# Side-chain replacements in a minibinder against an Azospirillum peptidase-domain protein

The starting design was a helical minibinder of 93 residues. Its target was a peptidase S24/S26A/S26B/S26C domain-containing protein from Azospirillum, possibly represented here by a single domain. All structures and changes in binding were computed from modelled interfaces, not measured.

Target sequence: MRIASRIEQGLEPVIISPCEVLMIEAKVSAGFPSPAADYAEGRIDLAEVLVPHPSATFTLRISGHSMTRAGIHDGDIALVDRSLTARHDDVVVAVLDGELVCKRLLVRRGRTYLAPDTDDPAYRPVDVTDRLGFEVWGVIYSTIRMHRK

Starting design: DDELIRAYFSEEEQERMFREFKRMMERIMALKAKGEEEKLTPEERFVAWLFSPWVYYLMKLDPGSEDYERLMRIAHRYYLLAKAAYLRYLERQ

This is the structural model for those sequences.
Amino acid sequence: MRIASRIEQGLEPVIISPCEVLMIEAKVSAGFPSPAADYAEGRIDLAEVLVPHPSATFTLRISGHSMTRAGIHDGDIALVDRSLTARHDDVVVAVLDGELVCKRLLVRRGRTYLAPDTDDPAYRPVDVTDRLGFEVWGVIYSTIRMHRK
Amino acid sequence: DDELIRAYFSEEEQERMFREFKRMMERIMALKAKGEEEKLTPEERFVAWLFSPWVYYLMKLDPGSEDYERLMRIAHRYYLLAKAAYLRYLERQ
């Protein structure tokens, strides 16, 4: 079995404070930008938006390429909520034989799989039904990609 | 990443921390097996929650086995990573 994505920089509890920013709701198209009249201004608290359950939320750094079709790339910051019950089609952080992995959880017909979501055929699903070394650790509900390092 | 761990903890510190972590995990498992989880300290309760998949798996293994020691070492590596990441966060404040 190929280990698809590794979580590189450890487990960091989220420490949160209110963070209000100006939000401008504007649509941007590939060929024609939205007119200015299509936006609205308001203020949002990024902490409330990004972290609804602070005491159960962790950040992790994604390593690897097994989830690229889900829009999750090497170096992304994953927001993981341990208070959520994982469901079919969730992206999860799971423990598999002691190691943390990031995969899509597929549940169907009484079977459970940890599946990559990528075009790379080297990454393969794993049937984890009743597997002793498998447990979901948390649900990735959002990721942050920093375009400027 | 092992580089982050080495940035904050010498090999001697890592081994001392492993012995302490192993004792804490084994106490968590013993109290859970007895149904006496109310006796856990707040720190032990947090570790039990944070590492619950490893605790469950370890409780199914023979404590004298290579698999038990290996799994304990893997859990400990994540514990060290979390501590190192937190120390790095504090330095950047």
């Amino acid at each position: 079995m190929r280990i698809a994505s590794r979580i590189e920089q450890g487990l960091e509890p989220v420490i949160i404070s209110p963070c209000e920013v100006l939000m401008i709701e504007a649509k941007v198209s590939a060929g024609f930008p939205s007119p200015a009249a299509d936006y609205a201004e308001g203020r949002i608290d990024l902490a409330e938006v990004l972290v609804p359950h602070p005491s159960a939320t962790f950040t992790l750094r994604i390593s690897g390429h097994s989830m690229t079709r889900a829009g999750i790339h090497d170096g992304d910051i994953a927001l993981v909520d341990r208070s959520l019950t994982a469901r079919h089609d969730d992206v999860v952080v799971a423990v598999l034989d002691g190691e943390l992995v990031c995969k899509r959880l597929l549940v169907r017909r009484g079977r459970t799989y940890l599946a990559p979501d990528t075009d790379d055929p080297a990454y393969r699903p794993v049937d984890v039904t009743d597997r002793l070394g498998f447990e979901v650790w948390g649900v990735i509900y959002s990721t942050i990609r920093m375009h400027r390092k | 990443d092992d580089e982050l761990i080495r940035a904050y903890f010498s090999e001697e510190e890592q081994e001392r921390m492993f012995r302490e972590f192993k004792r804490m995990m084994e106490r968590i498992m013993a109290l859970k097996a007895k149904g006496e989880e109310e006796k856990l300290t707040p720190e032990e309760r947090f570790v039990a929650w944070l590492f619950s998949p490893w605790v469950y798996y370890l409780m199914k293994l023979d404590p004298g086995s290579e698999d038990y020691e290996r799994l304990m070492r893997i859990a400990h590596r994540y514990y060290l990573l979390a501590k190192a990441a937190y120390l790095r966060y504090l330095e950047r404040q």

The binder sat on the target through helices 3 and 4. Helix 3 lay against strand residues of the target, including F58, V95, L100, E135 and W137. Helix 4 ran from target G98, E99 and L100 toward the loop holding G10, E12 and I15. Each mutant was made from, and compared with, the best design so far, called the incumbent.

1. The first mutant had P to W at position 53 and Y to I at position 89. Binder P53 had nestled against target V95, E135 and W137, and binder Y89 against target I15. Given these replacements, the mutant was expected to fall far short of the incumbent in binding. It could not be placed reliably on the target, so its contacts were unknown. Tryptophan may have been too large for the proline's site, although the two effects were not separated.

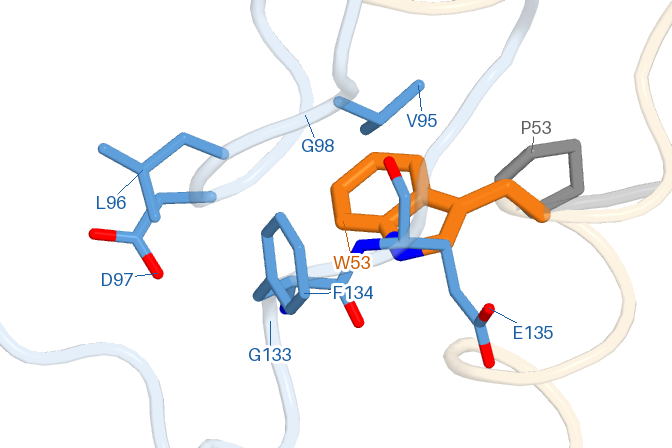
P to W at position 53, overlaid on the incumbent's pose near target V95 and E135, with the old side chain gray, the new one orange and target residues blue. Only one of the repeated predictions is pictured each time, with dashes for its possible hydrogen bonds; only those that persist from model to model count as bonds in the text.

2. L to Q at position 4 was paired with Y to N at position 78. Binder L4 had grazed target Q9, while binder Y78, in helix 4, had rested on target E99 and L100 and hydrogen-bonded to both, to L100 through its backbone. This mutant was predicted to associate far less readily than the incumbent. The glutamine still grazed Q9, but the asparagine hardly reached L100, and binder L50 lost its packing with target W137. The shorter side chain at position 78 probably could not span the gap.

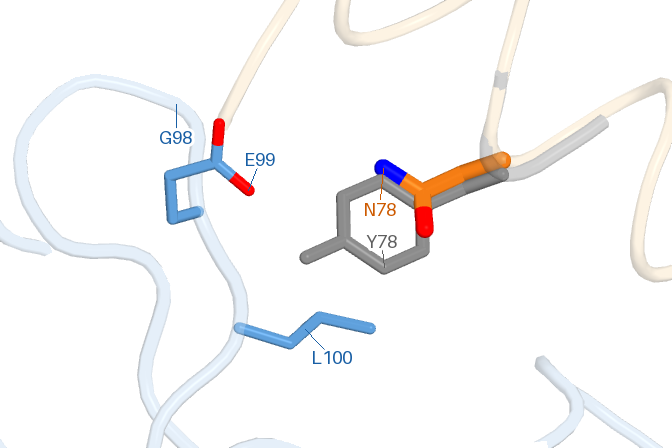
Y to N at position 78, beside target G98, E99 and L100.

3. Helix 3 received W to N at position 49 and Y to P at position 56. The tryptophan had covered target A56, F58 and R82, and the tyrosine had brushed target E135. Carrying both replacements, the design was predicted to bind about as strongly as the incumbent, which was retained. Binder N49 kept only a backbone hydrogen bond to target R82, and the proline lightly touched target L132 and E135. Binder S52 lost its hydrogen bond to R82, and binder L50 its packing with target W137. The contacts did not explain why these losses cost so little.

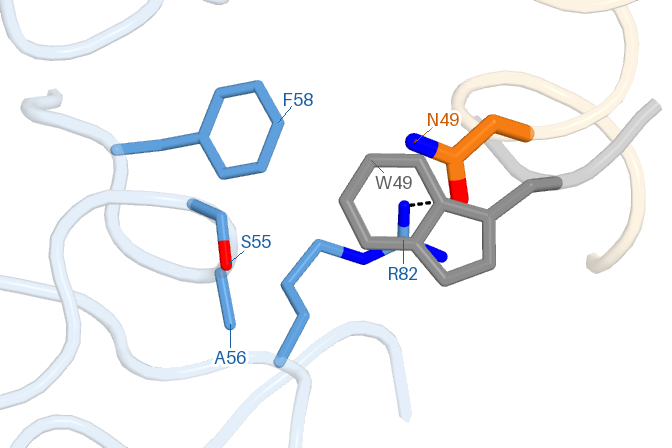
W to N at position 49, beside target A56, F58 and R82.

4. This mutant combined W to L at position 54 with R to E at position 88. Binder W54, in helix 3, had sat among target V95, G98, L100 and W137, hydrogen-bonding to the G98 backbone; binder R88 had just reached target Q9. Predicted affinity fell sharply, and no dependable pose emerged. Leucine has neither the broad ring nor the NH donor of tryptophan, a plausible cause, though the charge reversal may have contributed.

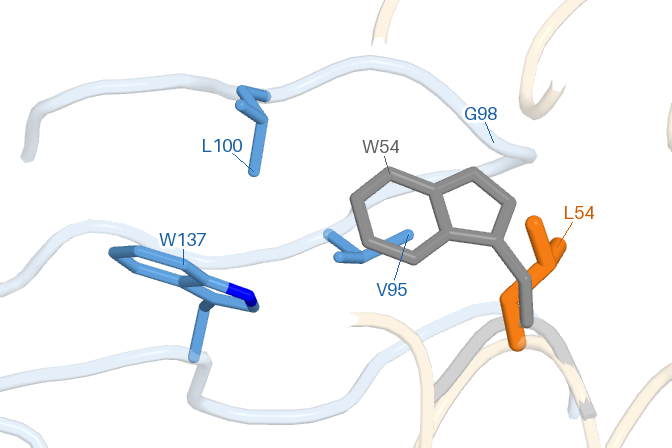
W to L at position 54, overlaid on the incumbent's pose among target V95, G98, L100 and W137.

5. Y to L at position 57 came with A to M at position 82. The tyrosine had lain across target loop residues D97, L132 and G133, and the alanine had skimmed target L11. With these replacements, the mutant was expected to bind less well than the incumbent. The leucine met target G133 and E135, and the methionine target L11 and P13. Binder L50 gained a backbone hydrogen bond to target R82, and binder Y86 reached target I15. Losing the flat ring over the loops may have outweighed these additions.

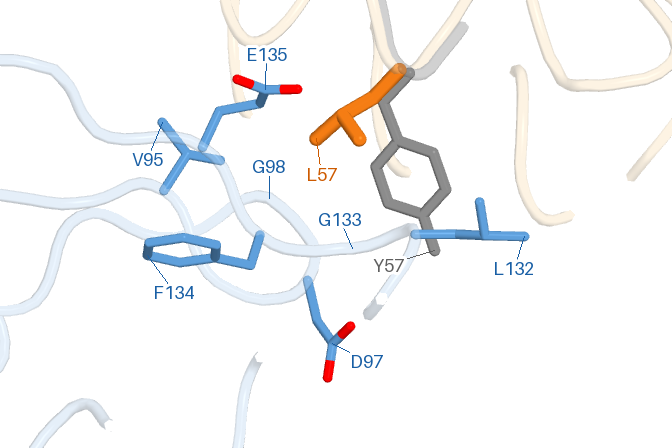
Y to L at position 57, near target D97, L132, G133 and E135.

6. Helix 4 received I to N at position 74 and A to F at position 82. The isoleucine had rested on target G98, and the alanine had lightly touched target L11. The mutant was modelled to associate about as readily as the incumbent and was not carried forward. The asparagine hydrogen-bonded to target E99, while the phenylalanine leaned on L11. A polar contact may have substituted for a nonpolar one, and position 82 apparently had room for bulk.

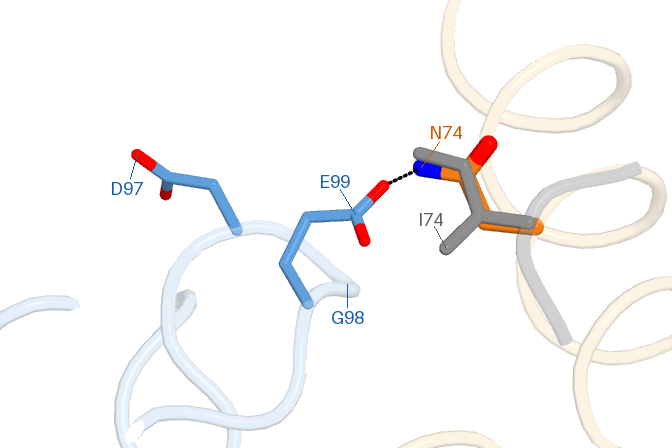
I to N at position 74, beside target D97, G98 and E99.

7. The replacements were L to R at position 71 and A to R at position 85. The leucine had grazed target D97 and G98, and the alanine had sat against target E12. Carrying both arginines, the design was predicted to be a much weaker binder than the incumbent. Binder R71 formed a salt bridge with D97, binder R85 met target Q9, and binder F46 reached target P13 in a shifted pose. Accommodating the long side chains may have cost more than the salt bridge returned.

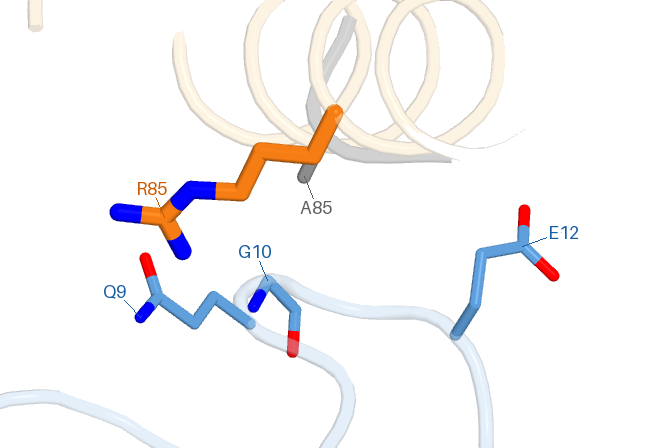
A to R at position 85, near target Q9, G10 and E12.

8. Y to F at position 78 was combined with R to T at position 88. The tyrosine had hydrogen-bonded to target E99 and the L100 backbone, whereas the arginine had only brushed target Q9. Computed affinity was greatly reduced. The phenylalanine still lay on L100 but made neither hydrogen bond, the threonine had no lasting contact, and binder Y86 gained one with target I15. Since phenylalanine is tyrosine without its hydroxyl, the result suggested that a ring alone was insufficient here.

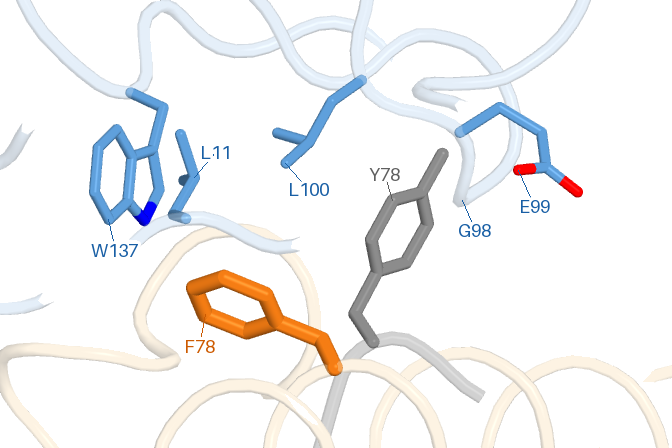
Y to F at position 78, near target L11, E99 and L100.

9. This mutant had D to Y at position 1 and Y to E at position 89. Binder D1 had been close to the similarly charged target E8, and binder Y89 had leaned on target I15. Given these replacements, it was expected roughly to equal the incumbent in binding, and the incumbent stayed. The pose moved, and neither new residue held a contact. Relief of repulsion may have offset lost packing, or both sites may have mattered little.

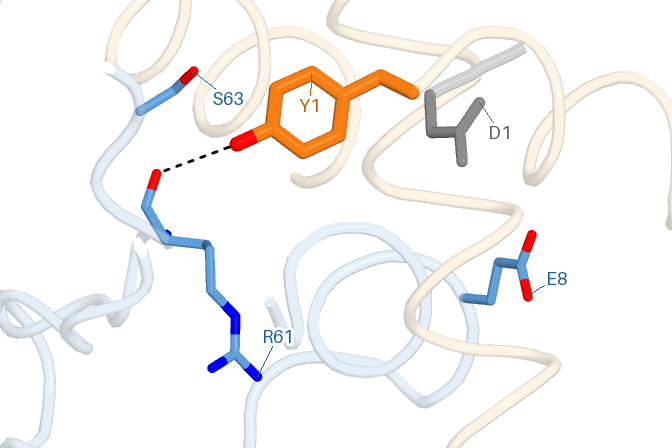
D to Y at position 1, with target E8, R61 and S63.

10. L to E at position 4 accompanied W to F at position 54. The leucine had skimmed target Q9, while the tryptophan had filled the space by target V95, L100 and W137 and bonded to the G98 backbone. The mutant was predicted to associate much less readily than the incumbent. Its placement was too uncertain to assign contacts. Phenylalanine is aromatic but smaller and cannot donate that hydrogen bond, which may account for the loss.

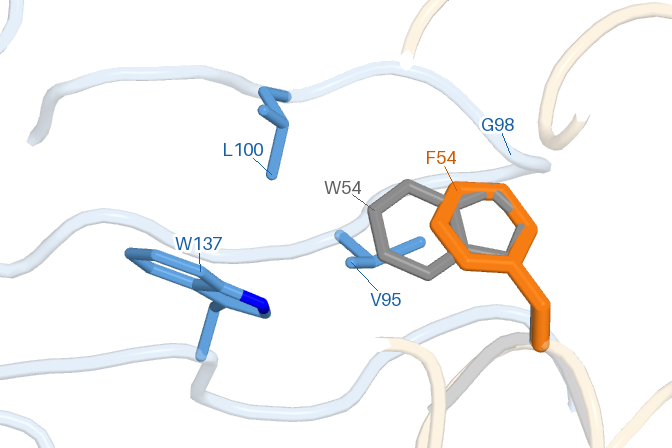
W to F at position 54, overlaid on the incumbent's pose among target V95, G98, L100 and W137.

11. Helix 4 received L to V at position 81 and R to H at position 88. The leucine had rested on target G10, and the arginine had just reached target Q9. Carrying this pair, the design was predicted to bind much like the incumbent and did not displace it. The valine preserved the G10 contact, while the histidine found no steady partner. A smaller nonpolar residue apparently sufficed, and the arginine seemed dispensable, which pointed toward positions 54 and 78 as the causes in mutants 4 and 8.

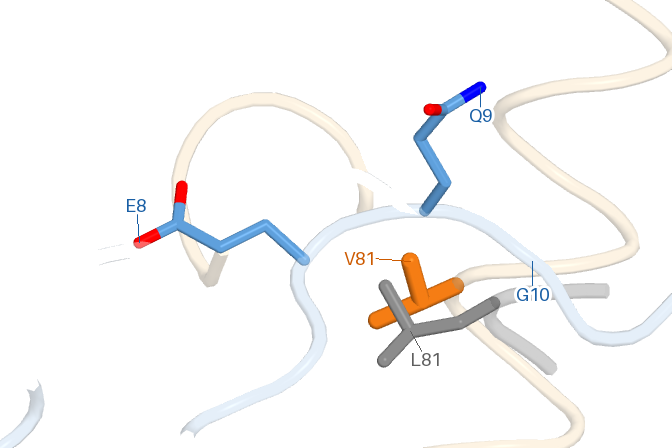
L to V at position 81, beside target E8, Q9 and G10.

12. P to V at position 53 was paired with Y to I at position 56. The proline had fitted against target V95, E135 and W137, and the tyrosine had grazed E135. Predicted affinity dropped steeply. The valine kept V95 and E135 but lost W137, and the isoleucine made no lasting contact. New contacts elsewhere, including a hydrogen bond from binder Y57 to the backbone of target F134, did not compensate. As in mutant 1, the compact proline ring may have been hard to replace against the strands.

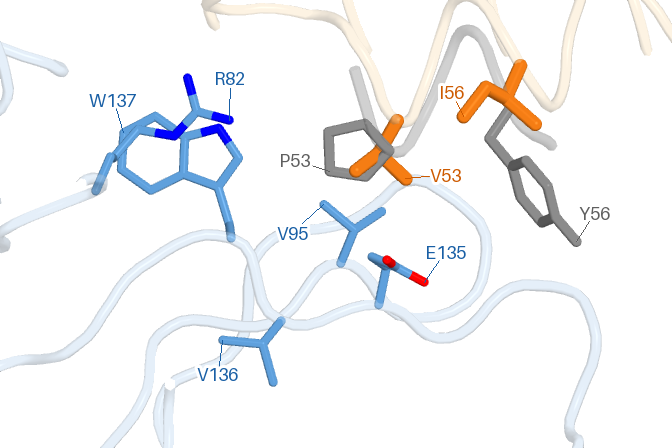
P to V at position 53 and Y to I at position 56, near target V95, E135 and W137.

13. The replacements were Y to Q at position 57 and L to Y at position 71. Binder Y57 had covered target D97, L132 and G133, and binder L71 had brushed target D97 and G98. Given these changes, the mutant was expected to fall short of the incumbent in binding. The glutamine touched G133 and hydrogen-bonded to its backbone, while the new tyrosine lay on D97. Binder L50 and Y78 lost packing with target W137 and E99, respectively. One hydrogen bond probably did not repay the lost surface.

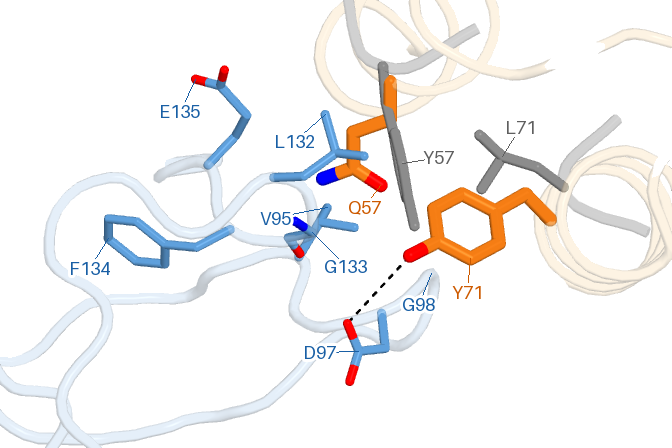
Y to Q at position 57 and L to Y at position 71, near target D97, G98, L132 and G133.

14. Y to N at position 56 came with D to E at position 67. The tyrosine had lightly touched target E135, and the aspartate, in helix 4, had held no target contact. This mutant was predicted to associate far more readily than the incumbent and took its place, so both replacements were carried forward. Binder N56 hydrogen-bonded to E135, binder E67 had no steady partner, and binder F46 reached target P13. A short amide donating to a carboxylate was the likeliest explanation, although neither replacement was tested alone.

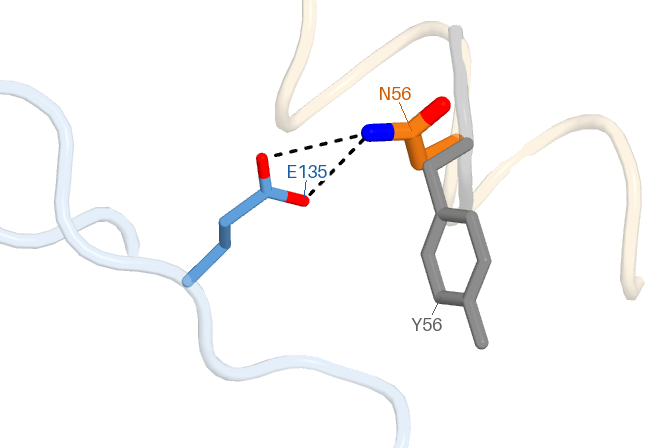
Y to N at position 56, beside target E135.

15. The new incumbent received W to F at position 54 and A to L at position 82. The tryptophan had contacted target V95, G98, L100 and W137, and the alanine had now been resting on target G10 and L11. Carrying these replacements, the design was predicted to be a far weaker binder. The phenylalanine retained only packing with V95 and G98, and binder Y78 lost its hydrogen bond to target E99. The leucine reached target L11, P13 and F58, and binder R88 formed a salt bridge with target E12, but such gains apparently could not repair the centre of the interface.

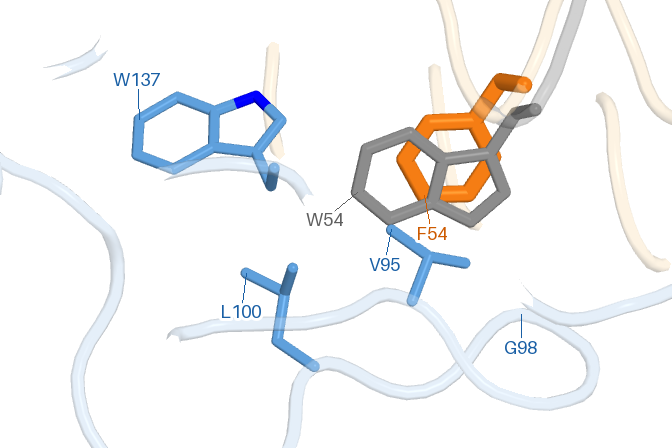
W to F at position 54, among target V95, G98, L100 and W137.

16. W to F at position 54 was next paired with A to S at position 85. The tryptophan had bonded to the backbone of target G98 amid its nonpolar neighbours, while the alanine had no steady contact in this incumbent. Modelled affinity was greatly reduced. The phenylalanine missed target L100 and W137 and the backbone bond, binder Y78 lost its hold on target E99, and the serine only grazed target E12. Three large losses with different accompanying replacements strongly implicated the phenylalanine.

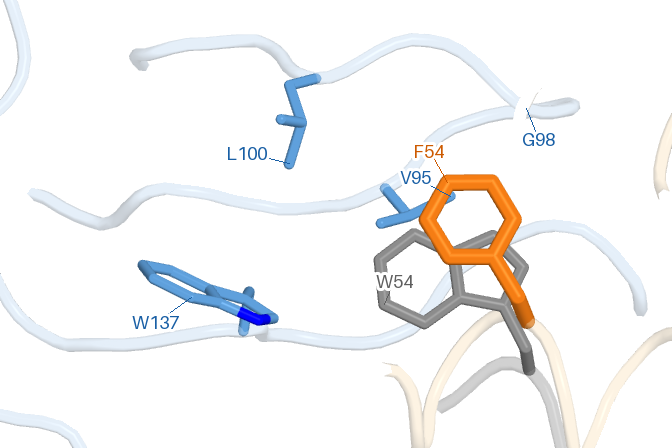
W to F at position 54, with target V95, G98, L100 and W137.

17. This mutant had Y to W at position 57 and R to Y at position 77. Binder Y57 had lain on target L132 and G133, and binder R77 had made no lasting contact. Given these replacements, it was expected to bind less well than the incumbent. The tryptophan kept both contacts and added target D97, while position 77 remained unengaged. The contacts offered no explanation for the decline.

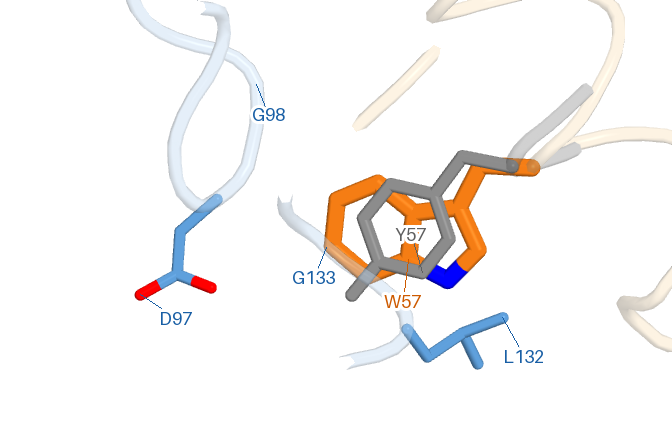
Y to W at position 57, near target D97, L132 and G133.

18. D to S at position 1 was combined with L to V at position 71. The aspartate had no steady contact in this incumbent, and the leucine had skimmed target D97 and G98. The mutant was predicted to associate more readily than the incumbent and replaced it. The serine brushed target E8, and the valine kept the leucine's light contacts. Binder R70 gained a hydrogen bond to the D97 backbone, binder I74 took over packing with target E99 from binder Y78, and binder F46 left target P13. A smaller residue may have let helix 4 settle, or removing a negative charge near E8 may have helped.

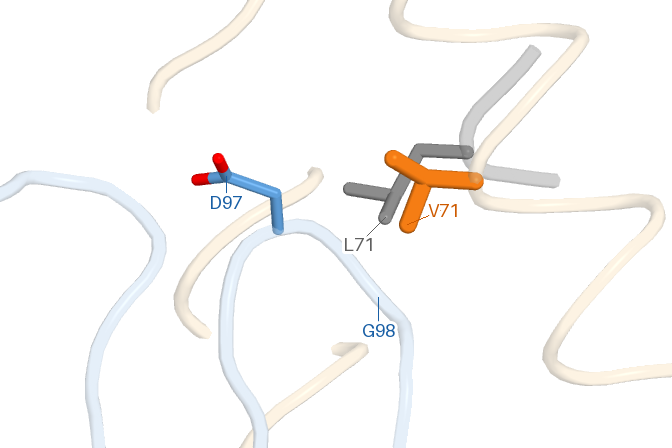
L to V at position 71, beside target D97 and G98.

The best design overall was mutant 18, which differed from the start by carrying S1, N56, E67 and V71. It was predicted to bind far better than the starting design, and its interface was modelled with confidence.

Final design: SDELIRAYFSEEEQERMFREFKRMMERIMALKAKGEEEKLTPEERFVAWLFSPWVNYLMKLDPGSEEYERVMRIAHRYYLLAKAAYLRYLERQ

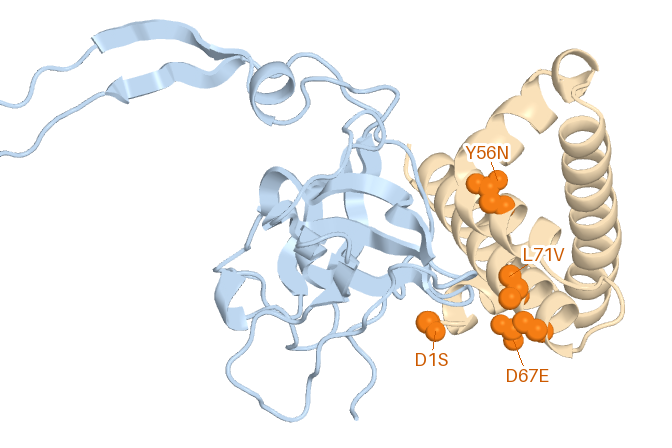
The whole final complex, with the target pale blue, the binder pale orange and the side chains that differ from the start as orange spheres.

For this target, the predictions favored a binder built around W54 and Y78, large rings that both pack and form hydrogen bonds. The tryptophan covered target V95, L100 and W137 while bonding to the G98 backbone, and the tyrosine bonded to target E99 and the L100 backbone. Around them, the preferred residues were a compact proline at position 53, a tyrosine at 57 over the target's loops, and a short hydrogen-bond donor, asparagine, at 56 facing target E135. A small valine at 71 and a neutral serine at 1 were favored together. Because replacements came in pairs, these individual assignments remained inferences.

The predictions argued against smaller residues at binder position 54, loss of the hydroxyl at 78, and the substitutes tried at 53 and 57. Mutants with large side chains at 71 or 85 also fared poorly, whereas positions 49, 74, 81, 82, 88 and 89 each accepted at least one replacement with little predicted change. Extra contacts at the edges, even salt bridges, did not make up for disturbing the central residues.